Interface review of an antibody Fv against a DUF3223 domain-containing protein

The binder covered a mixed surface on the target, a DUF3223 domain-containing protein from Pseudomonadota. A helix presented lysines, a strand presented arginines, and a loop offered an aspartate near a tryptophan. All structures were modeled, so every binding effect here is a prediction rather than a measurement.

Target sequence: MAKKVTVKSGTVYTTLGAAQAYFDALREGTAIEGKLSDPDRSDVLDIYHRYCQLDSWAGEVKDTVDVVAVWDNRQRGRGQYAQTKTFAVVSESGERSIFSIGKALAKIAV

Starting design: VH: DVQLKQSGSSLVQPSQSLSVTCTVSGFSLSSSSVHWVRQSPGKGLEWLGVIYGRGSTEYNAAFISRLSITKDNSKSQVFFKMNSLQARDTAIYYCAREVKYSENISAIVYWGQGTSVTVSS VL: DIQVTQTPSSLSASLGGKVTITCKTSQDIEYELAWYQHKPGKGPRLLIHYTSNLEPGIPSRFSGSGSGRDYSFSISNLEPEDIATYYCLQDLAGYTFGGGTKLEIK

Modelled complex:
């Protein structure tokens, strides 16, 4: 049986691939430093928190209020840096945490 | 000082169950994920499942019907149970700890010594 | 589920030489790939995580690269201690090892 993804707004993606396709398009369509609007913002914040509930790590940001698109410039190979767009959650204090929406969706699919 | 110590080798009859206990030290099970992986003779490594720090599990779809991973945080023990073993399940079974490097970047780093399991034909 | 095809299944090379192993995945895995060394009688040893990040204590003659669905692992200046079986592991969605590559040195 294909795993499903349900988001806070109530949308049900009947496959993981469908959810990944939607949120990949959302990310790529959001300008760098652009903020998401509801219901997409609320959905992505919910996905982030559900992903964090599986395990805890030092980079987990609490009290999140916004989602922005940013560049992820981490090294991807021998001296190569792939400039990829990613989401970051933003706390009330302005603290940011980047994460992979694709990996987060995969971890919460049931 | 991270260590994962597994219960010893087993000889198992066909269709019977395997139980392996992984006793950990140097980290807390309440905040770390523990994976199970096997290596079959003549075959490669095969991921079996994980138990996350907060207690949820994820299993390889090929094993989900006969595999159960549980734990007792206070005893620092992870319990692996697999039912209905056949000859092809003869393998070395490992528990292993995942390490977080940064946000959403992690890997399986620390491994137990392995438990050799032979399913008699 | 994500399929991982690792090639070659075995290879033989000379001391001081270079080898390259590839893993191809059935979908984009966003750099979520690790490389392991496995020797008989020992547990697997993590060499590289997140495509290209060397683990502490791993010599720089080991390297990894790739993106999307195509990833490569190389060992240069081969030494006798490099005789092992090597595996990739994707962890974007679930966890899938490649089929392994048995390296022999002549």
């Amino acid at each position: 049986m294909a795993k499903k993804v349900t988001v806070k707004s109530g949308t049900v993606y009947t496959t993981l691939g469908a959810a990944q396709a939607y949120f990949d398009a959302l990310r790529e369509g959001t300008a760098i430093e652009g903020k998401l609007s509801d219901p997409d913002r609320s959905d992505v914040l919910d996905i982030y928190h559900r992903y964090c509930q599986l395990d805890s790590w030092a980079g987990e940001v609490k009290d999140t209020v916004d989602v922005v698109a940013v560049w992820d410039n981490r090294q991807r190979g021998r001296g190569q840096y792939a400039q990829t767009k990613t989401f970051a959650v933003v706390s009330e204090s302005g603290e940011r945490s980047i994460f992979s929406i694709g990996k987060a969706l995969a971890k919460i699919a049931v | 000082d991270v260590q994962l110590k597994q219960s010893g080798s087993s000889l198992v009859q066909p269709s019977q169950s395997l139980s392996v206990t992984c006793t950990v030290s140097g980290f807390s099970l309440s905040s770390s994920s523990v994976h199970w992986v096997r290596q079959s003779p003549g075959k490669g490594l095969e991921w079996l499942g994980v138990i996350y720090g907060r207690g949820s599990t994820e299993y390889n779809a090929a094993f989900i019907s006969r595999l159960s991973i549980t734990k007792d945080n206070s005893k620092s023990q992870v319990f692996f149970k697999m039912n209905s073993l056949q000859a092809r399940d003869t393998a070395i079974y490992y528990c292993a700890r995942e390490v977080k490097y940064s946000e959403n970047i992690s890997a399986i780093v620390y491994w137990g010594q392995g438990t050799s399991v032979t399913v008699s034909s | 589920d994500i399929q991982v095809t690792q090639t070659p299944s075995s290879l033989s090379a000379s001391l001081g030489g270079k080898v390259t192993i590839t893993c191809k995945t059935s979908q984009d895995i966003e750099y979520e790939l690790a490389w392991y060394q496995h020797k008989p009688g020992k547990g697997p040893r993590l060499l590289i995580h997140y495509t290209s990040n060397l683990e502490p204590g791993i010599p720089s003659r080991f390297s990894g690269s790739g993106s999307g669905r195509d990833y490569s692992f190389s060992i240069s200046n081969l030494e006798p201690e490099d005789i092992a079986t090597y595996y990739c592991l994707q962890d974007l969605a679930g966890y899938t090892f490649g089929g392994g590559t048995k390296l022999e040195i002549k």

Numbering is sequential along each chain, not by an antibody scheme. Binder residues are marked VH or VL, and unmarked residues belong to the target.

Trial 1 made VL L92F in CDR-L3, where the leucine rested against Lys103. On a quick pass, the replacement seemed to help predicted binding, and it entered the working design. The phenylalanine covered Gly102 as well as Lys103, probably because a flat ring could lie against the helix where glycine left room.

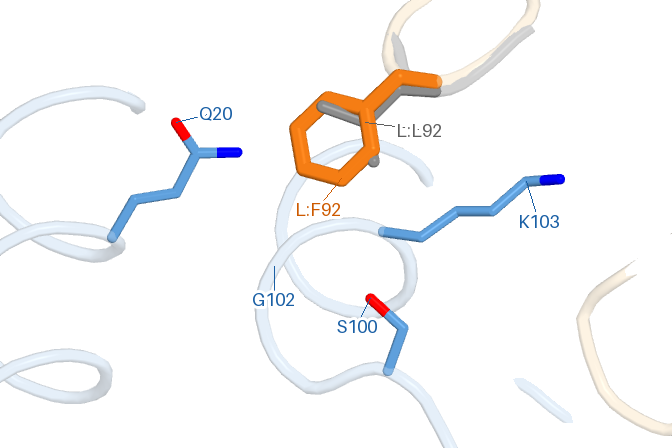
VL L92F is shown near Gly102 and Lys103, with the old side chain gray, the new one orange and target residues blue. Only one of the repeated predictions is pictured each time, with dashes for its possible hydrogen bonds; the discussion ignores those that don't recur across predictions.

Trial 2 combined VH S33L/Y52F with VL E30K. The serine had hydrogen-bonded to Asp55, the tyrosine to Lys107, and the glutamate to Ser100, close to the like-charged Asp24. Given these replacements, the model expected greatly diminished binding. It could not place the binder reliably, so removal of hydrogen-bonding groups was only a possible cause.

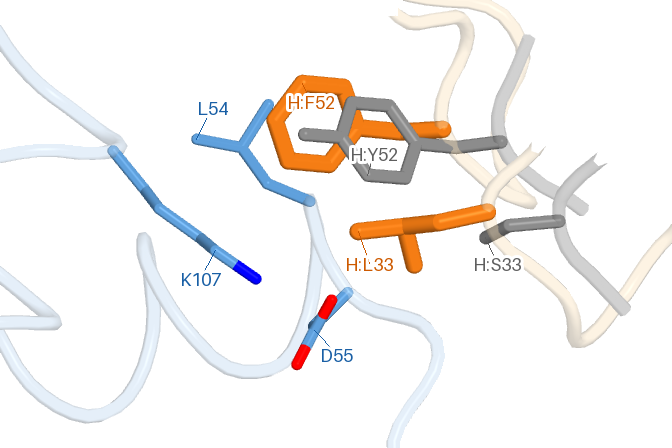
VH S33L/Y52F is shown with Leu54, Asp55 and Lys107.

Trial 3 joined VH Y52T/R54S in CDR-H2 to VL Y31M in CDR-L1. The old side chains contacted Lys107, Gln53 and Arg76, respectively. Carrying these replacements, the binder was predicted to be far weaker than the working design. Methionine still lay against Arg76, but threonine and serine only grazed the target, and the tyrosine's hydrogen bond to Lys107 was gone. The shorter CDR-H2 side chains probably lacked reach.

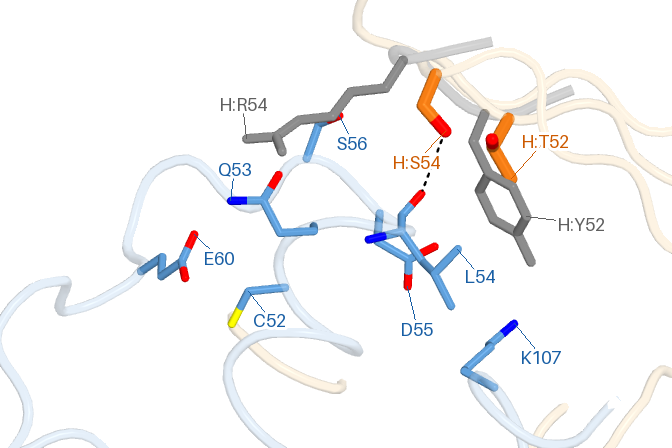
VH Y52T/R54S is shown with Gln53, Leu54, Asp55 and Lys107.

Trial 4 made VL D91E, at a CDR-L3 aspartate salt-bridged to Lys103. Put simply, the binder was expected to stick less tightly. Glutamate hardly met Lys103, and VH Ser102 and VH Asn104 lost their hydrogen bonds to Arg74. Since the charge was unchanged, the extra methylene probably misplaced the carboxylate.

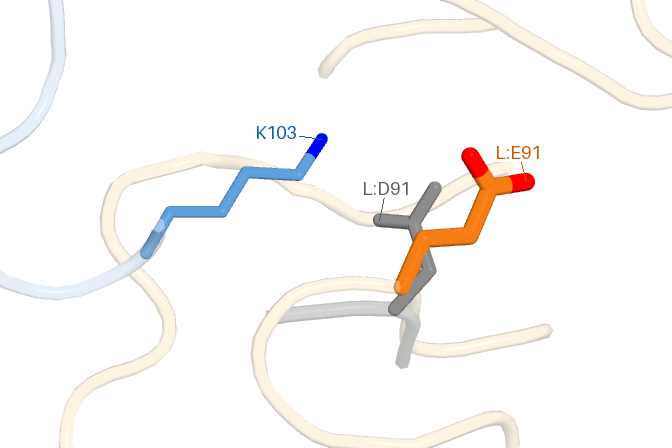
VL D91E is shown beside Lys103.

Trial 5 combined VH S102E/N104G in CDR-H3 with VL Y31F. Both VH residues hydrogen-bonded to Arg74, the asparagine also contacted Ser100 and Lys103, and the tyrosine lay against Arg76. In the model, the set likely left complex formation about the same, and it was not kept. Glycine retained the backbone hydrogen bond to Lys103, while the glutamate and phenylalanine made little contact. New contacts elsewhere, including VH Ser56 with the Leu54 backbone, may have offset the losses.

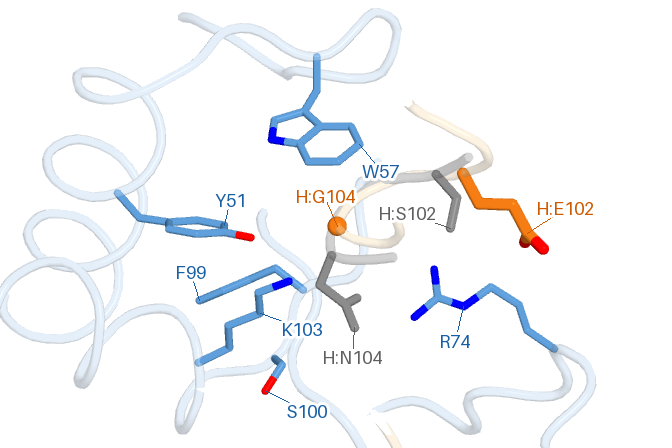
VH S102E/N104G is shown with Trp57, Arg74, Ser100 and Lys103.

Trial 6 made VL Y95I in CDR-L3, replacing a tyrosine hydrogen-bonded to Lys107. Predicted binding was down against the working design. Isoleucine found no lasting contact, and VH Ser33 and VH Gly53 lost their bonds to Asp55. Engaging the lysine probably required tyrosine's length and hydroxyl.

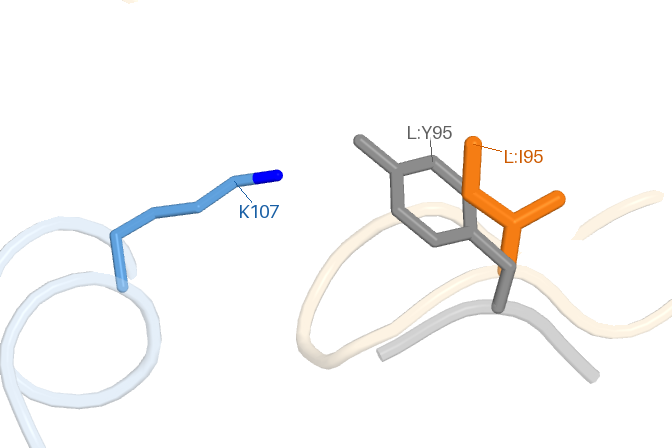
VL Y95I is shown beside Lys107.

Trial 7 made VL Y50L in CDR-L2, where the tyrosine leaned on Arg76. At first pass, this seemed to hurt modeled binding. Leucine still touched Arg76, but CDR-H3 contacts rearranged, and Lys103 lost its bonds to VH Asn104 and VL Asp91. A broad ring may have seated the binder against the arginine-bearing strand better than a branched chain did.

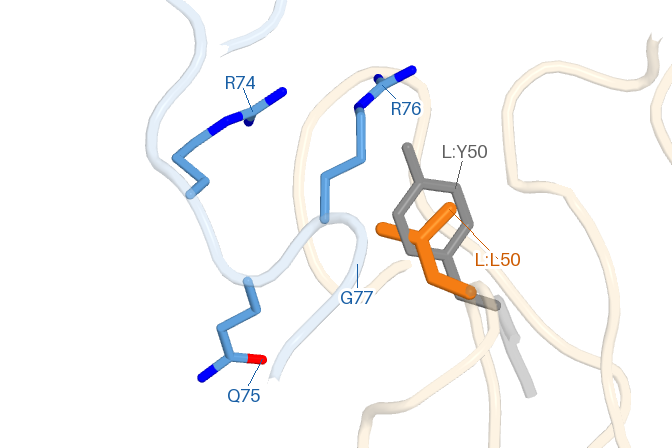
VL Y50L is shown with Arg74, Gln75 and Arg76.

Trial 8 made VL F92Y, adding a hydroxyl to the ring over Gly102 and Lys103. Given this replacement, the model expected diminished binding. Tyrosine touched the same residues, so the contacts did not explain the result. One possibility was the cost of partly burying an unpaired hydroxyl.

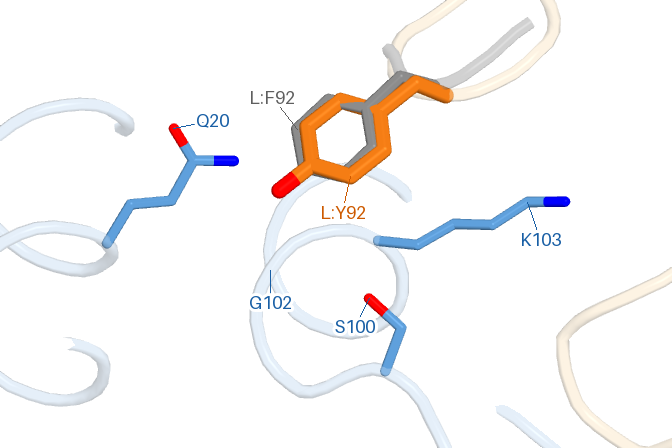
VL F92Y is shown with Gln20, Ser100, Gly102 and Lys103.

Trial 9 made VH N104Y. The asparagine hydrogen-bonded to Arg74, touched Ser100 and held Lys103 through its backbone. Carrying tyrosine, the modeled binder was probably weaker than the working design. The new side chain bonded to Asp72 and Arg74 and reached Ile98 and Phe99, but VH Ser102 lost Arg74 and VL Asp91 lost its salt bridge. The ring may have been too bulky to fit without disturbing its neighbors.

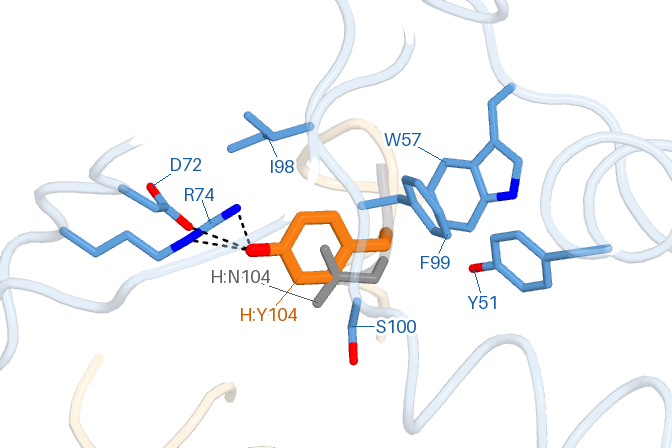
VH N104Y is shown with Asp72, Arg74, Ile98 and Phe99.

Trial 10 made VL Y95A, again at the tyrosine bonded to Lys107. Put simply, the binder was predicted to stick far less tightly. Alanine made no stable contact, and the salt bridge from VL Asp91 to Lys103 also disappeared. The larger drop than with isoleucine suggested that bulk here helped support the surrounding interface.

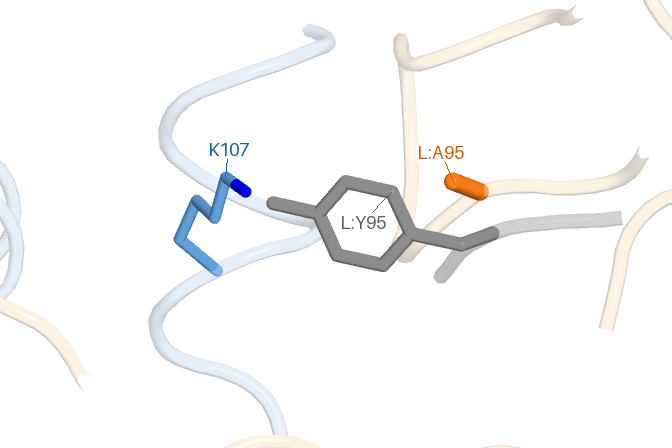
VL Y95A is shown beside Lys107.

Trial 11 combined VH Y52E/S102E with VL D91E, at residues bonded to Lys107, Arg74 and Lys103, respectively. In the model, the set likely disfavored complex formation by a wide margin. The VH glutamates formed salt bridges with Lys107 and Arg74, but VL Glu91 scarcely met Lys103, and hydrogen bonds to Asp55 were lost. Matching charges apparently could not make up for poorer fit, although VL D91E had already been unfavorable alone.

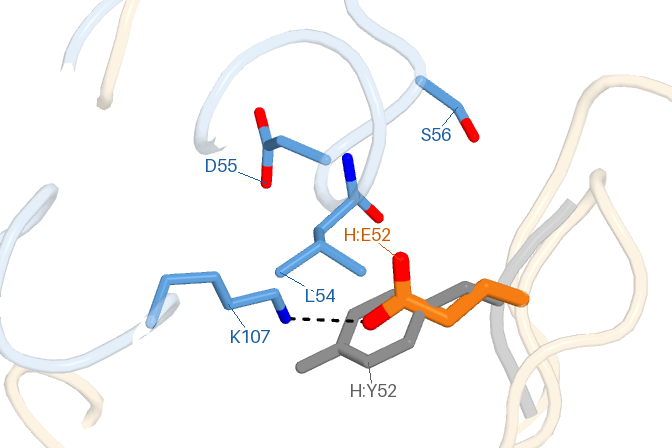
VH Y52E is shown with Leu54, Asp55, Ser56 and Lys107.

Trial 12 joined VH E103Q/N104I to VL E32S. VH Glu103 touched Trp57 and Ile98 and paired with Arg74, VH Asn104 contacted Arg74, Ser100 and Lys103, and VL Glu32 paired with Lys103. Predicted binding was up, and all three replacements entered the working design. Glutamine hydrogen-bonded to Tyr48, made a backbone bond to Tyr51, and lay against Trp57 and Phe99. Isoleucine covered Ile98 and Phe99 and kept the backbone bond to Lys103, which the serine only brushed. Better packing on this hydrophobic patch may have outweighed the lost salt bridges, including that of VL Asp91, but no replacement was tested alone.

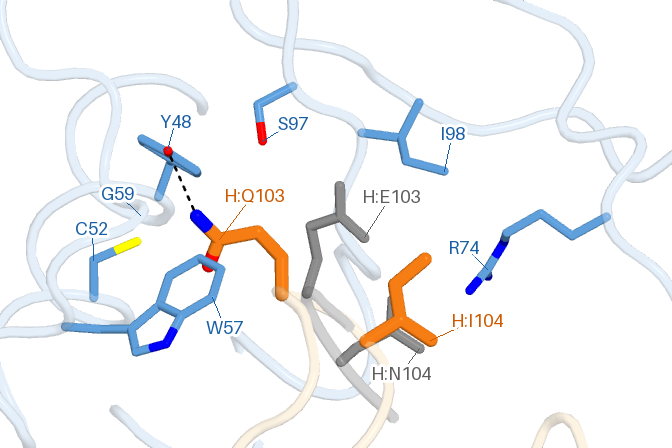
VH E103Q/N104I is shown with Tyr48, Trp57, Arg74 and Ile98.

Trial 13 made VL Y31R/Y50H/F92L. VL Tyr31 rested on Arg76, VL Tyr50 now hydrogen-bonded to it, and VL Phe92 covered Gly102 and Lys103. On a quick pass, the set seemed to hurt predicted binding. Arginine stayed against Arg76, histidine had no consistent partner, and leucine lost Gly102. Undoing trial 1 probably contributed, as may placing a positive charge beside Arg76.

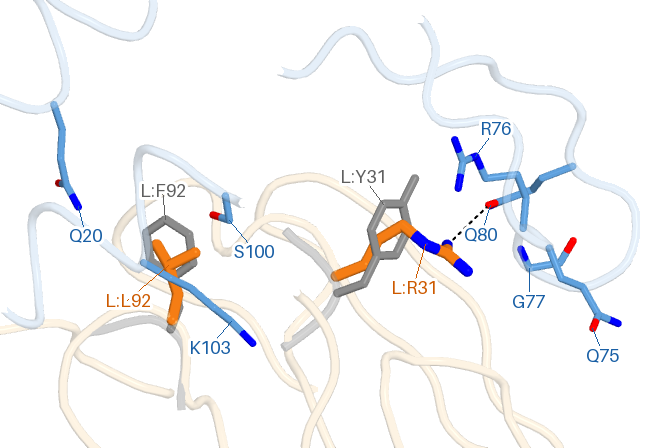
VL Y31R/F92L is shown with Gln75, Arg76, Ser100 and Lys103.

Trial 14 combined VH S32H with VL Y50F/S52A. VH Ser32 grazed Asp55, while VL Tyr50 hydrogen-bonded to Arg76 and VL Ser52 to the Gly77 backbone. Given these replacements, the model expected improved binding, and they joined the working design. Phenylalanine settled against Arg74 and alanine against Gln75, while histidine made no regular contact. VH Arg54 also traded its Leu54 contacts for bonds to Glu60 and the Cys52 backbone. A less polar CDR-L2 may have suited the aliphatic parts of the strand's side chains, though the credit could not be divided.

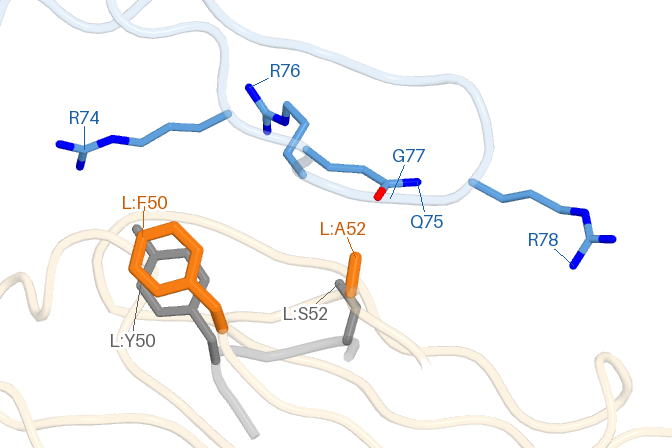
VL Y50F/S52A is shown with Arg74, Gln75, Arg76 and Gly77.

Trial 15 made VH Y101L, at a CDR-H3 tyrosine that only skimmed Trp57. Carrying leucine, the binder was predicted to be weaker than the working design. Contact with Trp57 remained marginal, leaving no local explanation. VH Arg54 lost its bonds to Cys52 and Glu60, so the tyrosine may have influenced the binder's seating indirectly.

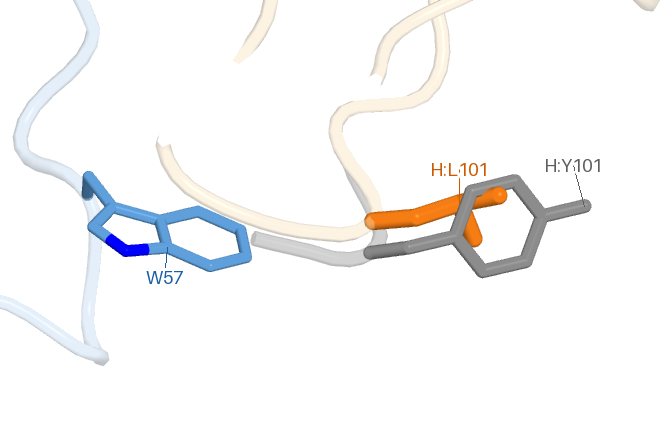
VH Y101L is shown beside Trp57.

Trial 16 joined VH S102N to VL D91E/F92L. The serine now touched Trp57, the aspartate was again paired with Lys103, and the phenylalanine covered Gly102 and Lys103. Put simply, the binder was expected to stick much less tightly. All the new side chains made only glancing contact. Earlier single replacements pointed to the CDR-L3 changes as likely contributors.

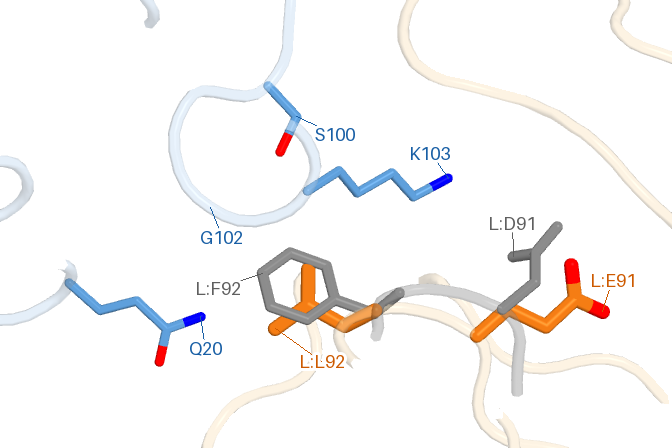
VL D91E/F92L is shown with Ser100, Gly102 and Lys103.

Trial 17 combined VH S56G with VL Y31G/F50Y. The serine bonded to the Leu54 backbone, the tyrosine lay across Arg74 and Arg76, and the phenylalanine met Arg74. As modeled, the set likely disfavored complex formation. VL Tyr50 reached both arginines, but the glycines hardly engaged the target, and CDR-H3 lost some packing along Asp55 to Trp57. Removing side chains probably cost more than the new contacts returned.

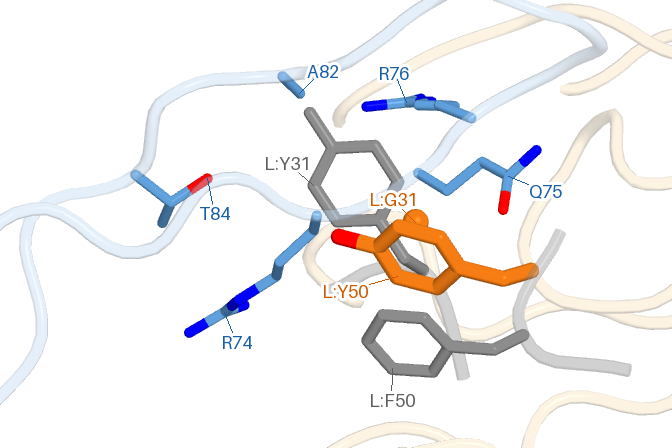
VL Y31G/F50Y is shown with Arg74, Gln75 and Arg76.

The best design came from trial 14 and carried VH S32H/E103Q/N104I with VL E32S/Y50F/S52A/L92F. It was predicted to bind far better than the starting design, with a confidently modeled interface.

Final design: VH: DVQLKQSGSSLVQPSQSLSVTCTVSGFSLSSHSVHWVRQSPGKGLEWLGVIYGRGSTEYNAAFISRLSITKDNSKSQVFFKMNSLQARDTAIYYCAREVKYSQIISAIVYWGQGTSVTVSS VL: DIQVTQTPSSLSASLGGKVTITCKTSQDIEYSLAWYQHKPGKGPRLLIHFTANLEPGIPSRFSGSGSGRDYSFSISNLEPEDIATYYCLQDFAGYTFGGGTKLEIK

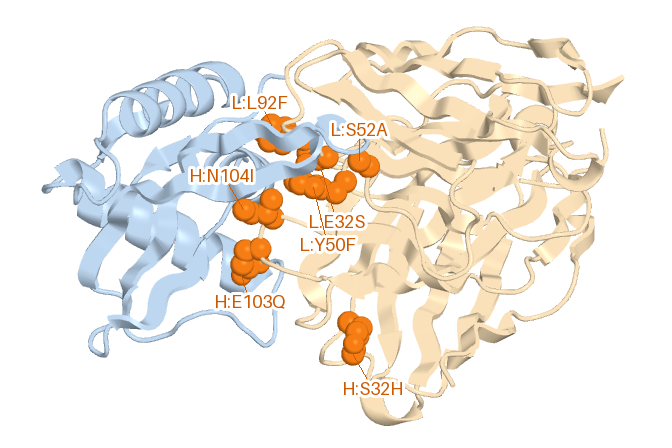
The final complex is shown with the target pale blue, the binder pale orange and side chains that differ from the start as orange spheres.

At the target's lysine-bearing helix, the predictions favored a short acid at VL 91 for Lys103, phenylalanine at VL 92 over Gly102, and tyrosine at VL 95 for Lys107. Single replacements supported each choice. VH Tyr52 and VH Glu58 also held Lys107, although the glutamate was never varied.

Elsewhere the evidence came mostly from combined replacements. The predictions favored neutral glutamine at VH 103 and hydrophobic isoleucine at VH 104 against Tyr51, Trp57, Ile98 and Phe99, with tyrosine retained at VH 101. Along Arg74 to Arg76 they favored aromatic rings at VL 31 and VL 50 and a small alanine at VL 52, while a long, basic VH Arg54 reached Glu60. They argued against lengthening VL Asp91, adding a hydroxyl to VL Phe92, shrinking the interface aromatics, putting tyrosine at VH 104, or adding acids simply because the surface was rich in basic residues.